The target is an aromatic-ring-hydroxylating dioxygenase alpha subunit C-terminal domain-containing protein from Rhodobacterales.

Target sequence: MLVNSDALFPYPIEPGTRIVPEVTMRFPYRWWLNSELRLTADPEVRAAAFDLICISQDEDPPGTLPTNEEMLARMSGFTLDEWLRLMRRDPSPLHGWELANCGARGIRHYHPVCLRIAQEALSGDATP

Starting nanobody, numbered sequentially along the chain: QVQLVESGGGLVQAGGSLRLSCGASGTIYLIYAMGWYRQASGKQRELVASINFNGKTKYADSVKGRFTISRDNAKNTVYLQMNSLKPEDTAVYYCKALLTNNDEAYEYWGQGTQVTVSS

All structures and effects on binding described here are computed, not measured.

The first trial is L30W/Y32S/T100D. In the nanobody's CDR1, L30 rests on target M87 and Y32 on target E98 and L99, while T100 in CDR3 meets target T67 and L99. The result is a large predicted loss, with no reliable placement on the target. Any of the three substitutions could be responsible. The starting design remains the parent, the best design so far.

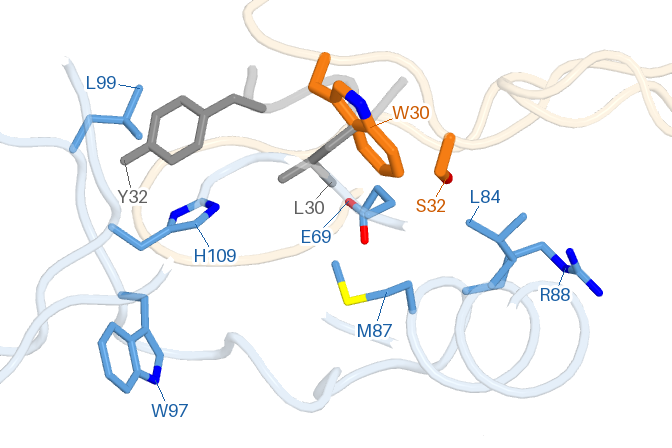
L30W and Y32S near target M87, W97 and L99, with old side chains gray, new ones orange and target residues blue. Only one of the repeated predictions is pictured each time, with dashes for its possible hydrogen bonds; the text counts only contacts that most of the models share.

Next comes N101L/A105Y/Y106R, all in CDR3. N101 only grazes target T67 and N68, A105 lies against target V3 and pairs with its backbone, and Y106 leans on target L2. This variant is predicted to bind far more weakly, and its position is uncertain. Tyrosine may crowd the backbone pairing at 105, though the other changes could matter as much.

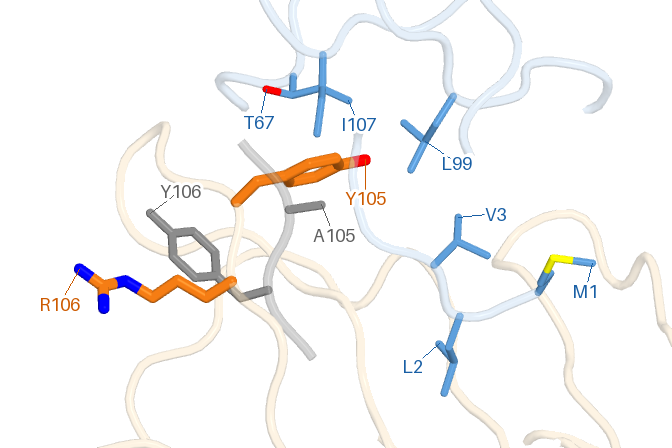
A105Y and Y106R beside target L2, V3 and I107.

T100N/E107W changes the threonine that touches target T67 and L99, along with a CDR3 glutamate that contacts target V3 and pairs backbones with M1. Predicted binding falls sharply, leaving no dependable complex to inspect. Like aspartate earlier, asparagine lacks threonine's methyl group, which may matter beside L99, but neither was tried alone.

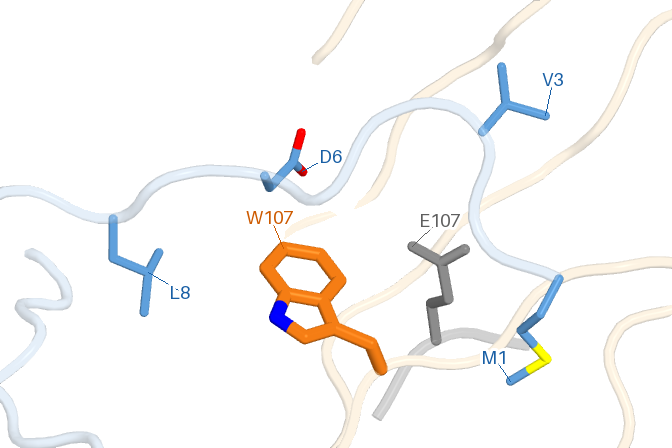
E107W with target M1, V3, D6 and L8.

L30Q/A105Y revisits the leucine on target M87 and the alanine on target V3. It brings a large predicted loss and no convincing binding arrangement. Glutamine may be too polar for the methionine, tyrosine may be too big for its site, or both.

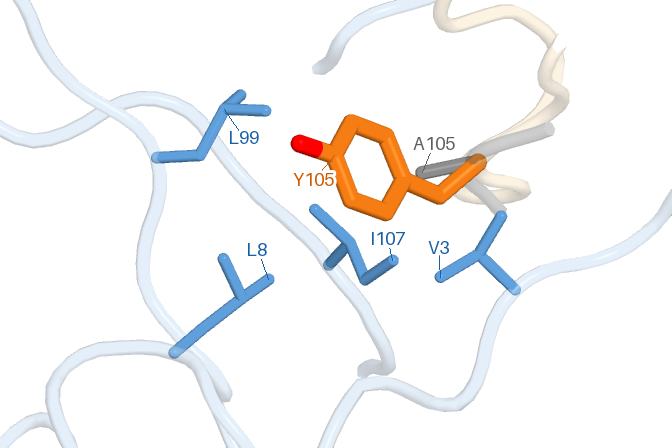
A105Y among target V3, L8, L99 and I107.

N54T/A105W pairs another replacement of that alanine with a CDR2 substitution. N54 touches target H95 and hydrogen-bonds to the backbone of L94, G96 and W97. The variant is predicted to bind much more weakly and cannot be placed with confidence. Every aromatic at 105 has accompanied a large loss, which suggests limited room, although each came with other substitutions.

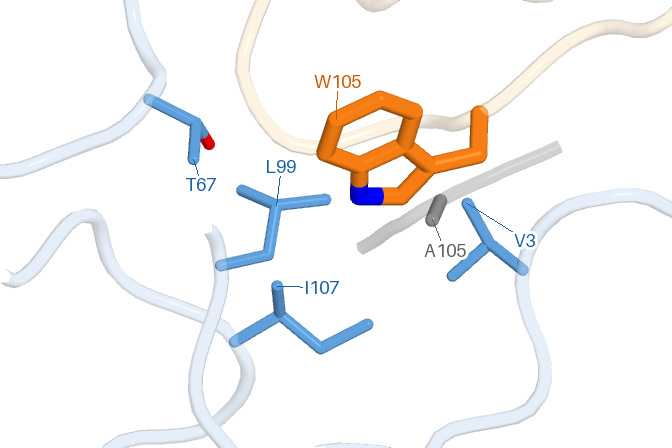
A105W near target V3, T67, L99 and I107.

E104Q removes the charge from a CDR3 residue lying against target L2. Predicted binding is essentially unchanged, so the parent stays. Glutamine keeps the contact, which probably depends on the side chain's carbon stem more than its tip.

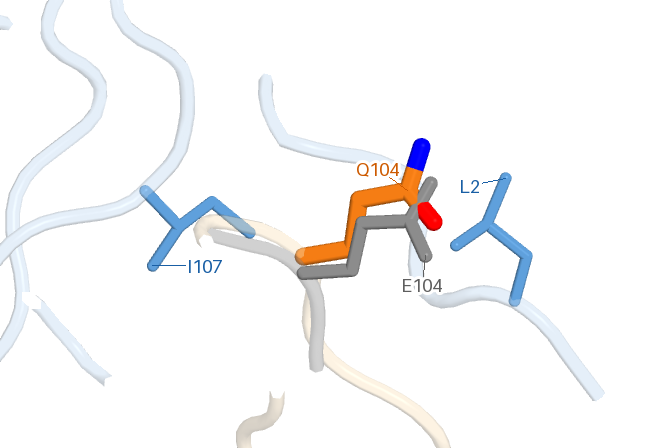
E104Q beside target L2 and I107.

Y32L swaps the ring resting on target E98 and L99 for a branched hydrocarbon. This alone produces a large predicted loss, with no trustworthy model of the complex. Hydrophobicity is apparently not enough here, and tyrosine's flat face, reach or hydroxyl may be needed.

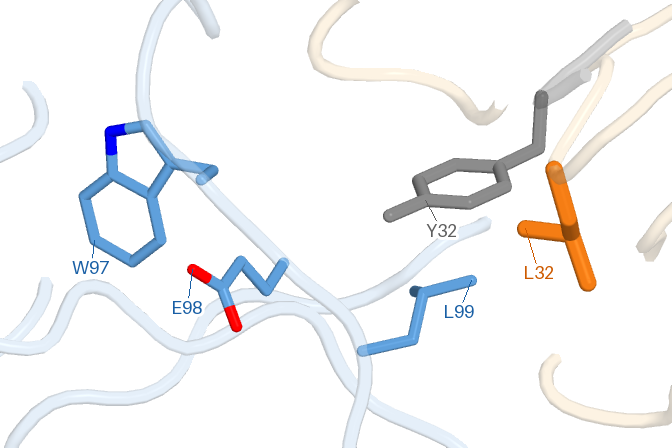
Y32L facing target W97, E98 and L99.

L30T/D103E/E104F alters the contacts with target M87 and L2, and lengthens D103. That CDR3 aspartate sits against target G106 and uses its backbone to hydrogen-bond with T67 and I107. The predicted loss is large, and the nanobody finds no well-defined position. A longer residue at 103 might disturb those bonds, but its effect cannot be separated from the others.

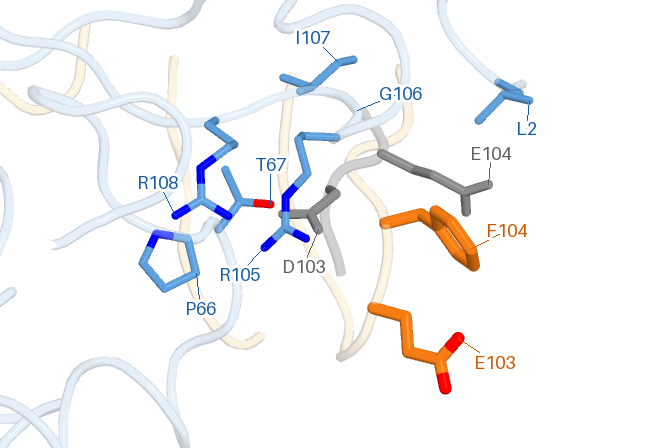
D103E and E104F, overlaid on the parent's pose, near target L2, T67, G106 and I107.

D103N/E104R takes the same CDR3 pair, next to target G106 and L2, from two acids to an amide and a base. It gives a predicted gain and becomes the parent. N103 keeps aspartate's shape and bonds, and R104 still lies on L2, so the contacts do not explain the improvement. Charge may contribute, but since E104Q made little difference, merely neutralizing 104 is unlikely to account for it.

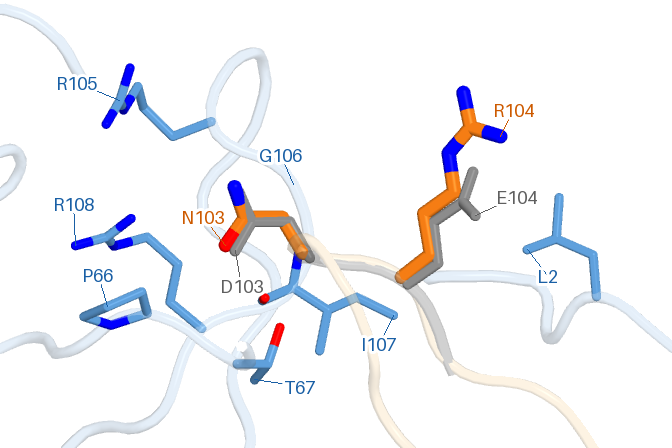
D103N and E104R with target L2, T67, G106 and I107.

Y32R/N102Q follows. In the new parent, Y32 touches target L99 and H109 and hydrogen-bonds to the L99 backbone. N102 in CDR3 pairs backbones with target T67 and bonds to N68. The variant is predicted to bind far more weakly. R32 forms a salt bridge with target E69 and a hydrogen bond with H109, but leaves L99. Q102 keeps N68 and loses the T67 pairing, while a salt bridge from nanobody K56 to target E98 disappears. The new polar contacts seem a poor trade for these losses.

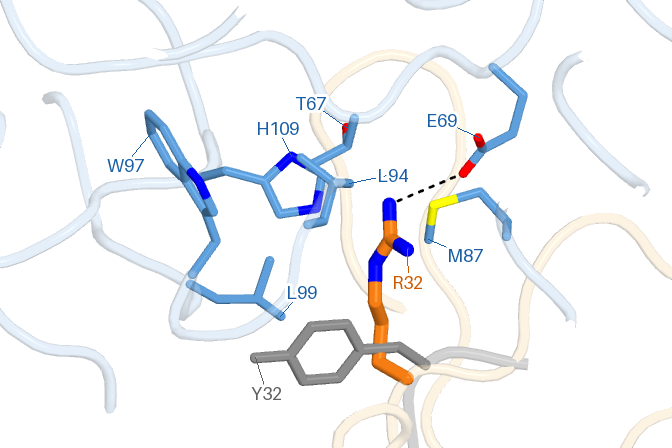
Y32R among target E69, L99 and H109.

F53W enlarges a CDR2 ring that sits against target M87 and L94. The design is predicted to bind more tightly, and W53 is carried forward. Tryptophan keeps both contacts, reaches target H109 and hydrogen-bonds to the W97 backbone. Its broader ring and NH group probably suit a site that combines greasy side chains with an available carbonyl. Neighbors adjust too, with nanobody Y32 giving up H109 and its bond to L99 while gaining contact with E98.

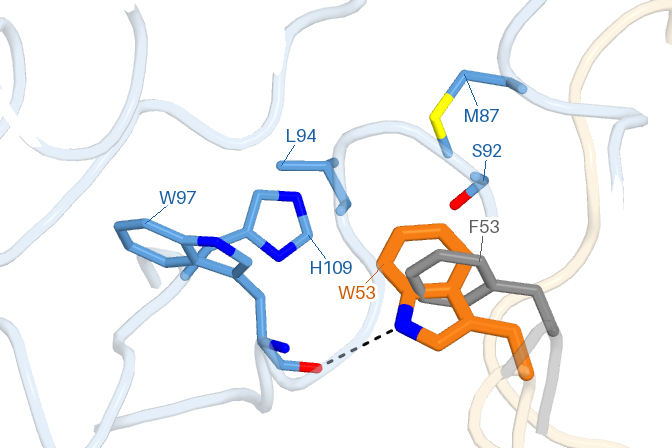
F53W with target M87, L94, W97 and H109.

I28D/I31P/N54F spans CDR1 and CDR2. I28 touches target L84 and bonds through its backbone to R88, I31 has no lasting target contact, and N54 now bonds to the backbone of target G96 and W97. The outcome is a predicted gain, and all three substitutions enter the parent. D28 keeps the R88 bond but leaves L84, and P31 stays clear of the target. F54 trades hydrogen bonds for packing across target H95, G96 and E98. Nanobody K56 again bridges to E98, and framework N76 bonds to R88, although L30 and A74 lose touch with that arginine. A ring may lie well over the glycine, and proline may stiffen CDR1, but no substitution can be credited individually.

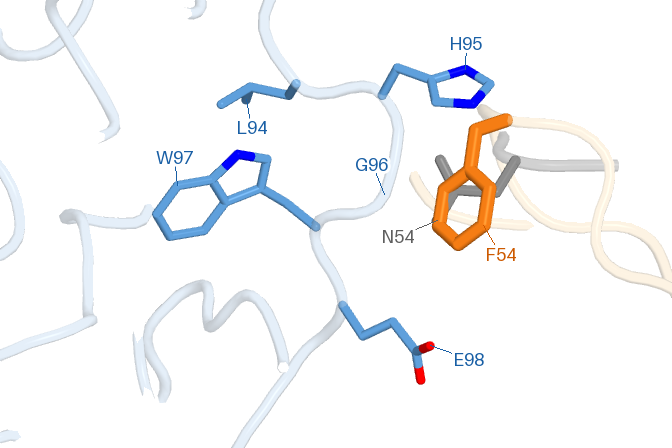
N54F against target H95, G96 and E98.

F54W expands the ring lying across target H95, G96 and E98. Predicted binding stays about level, and the parent keeps F54. Tryptophan retains the packing and adds a hydrogen bond to the target W97 backbone. That bond may do little more than replace one made with water.

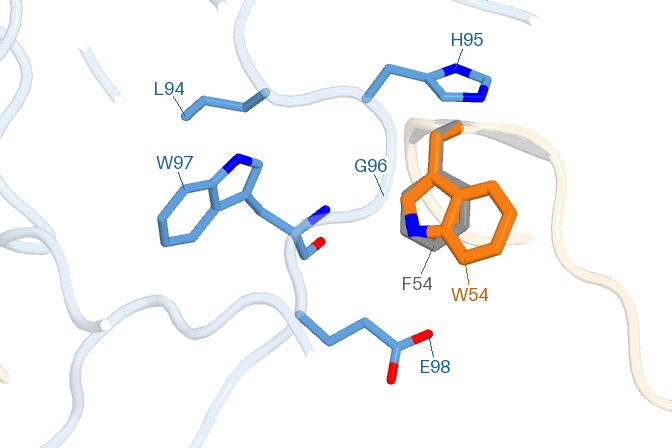
F54W alongside target H95, G96, W97 and E98.

Y29N shrinks a CDR1 residue that touches target E69 and L84. There is no clear predicted change, so Y29 stays. Asparagine keeps E69 but loses L84, and a backbone bond to target R88 passes from nanobody N73 to A74. The contact with L84 appears to contribute little.

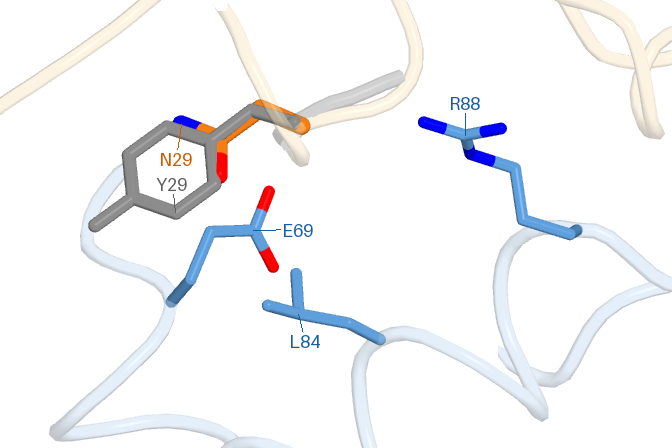
Y29N near target E69, L84 and R88.

K56N/N103Y removes the CDR2 lysine's salt bridge with target E98 and puts a ring where N103 sits against target G106, its backbone bonded to T67 and I107. A large predicted loss follows, with no credible placement. The missing charge could matter, as could crowding at 103, where longer glutamate also accompanied a loss.

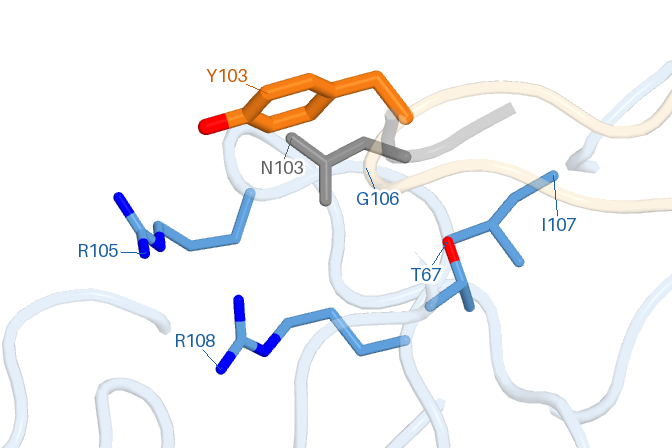
N103Y near target T67, G106 and I107.

The best design overall carries I28D/I31P/F53W/N54F/D103N/E104R. It is predicted to bind much more tightly than the starting nanobody, with a confidently modelled interface.

Final sequence: QVQLVESGGGLVQAGGSLRLSCGASGTDYLPYAMGWYRQASGKQRELVASINWFGKTKYADSVKGRFTISRDNAKNTVYLQMNSLKPEDTAVYYCKALLTNNNRAYEYWGQGTQVTVSS

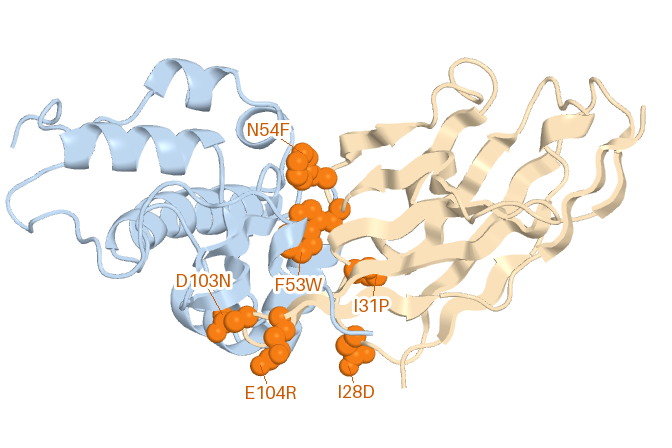
The whole final complex, with the target pale blue, the nanobody pale orange and side chains that differ from the start as orange spheres.

For this target, the predictions favor aromatic side chains around its M87 and L94–L99 surface. The clearest evidence supports tyrosine at nanobody position 32 and tryptophan at 53, while either phenylalanine or tryptophan serves at 54. L30 on target M87, T100 on target L99 and K56 opposite target E98 look worth keeping, though none was changed alone. At target R88 and D90, the modelled contacts are polar, coming from nanobody D28, N73, N76 and R71.

The predictions also favor a CDR3 that keeps its backbone bonds to target M1, V3, T67 and I107, with compact residues at 102, 103 and 105 and the pairing of N103 with R104. Positions 29 and 104 tolerate some variation. The changes to avoid are replacing Y32 and, less certainly, adding bulk at 103 or 105. An extra hydrogen bond or salt bridge does not by itself ensure a predicted gain.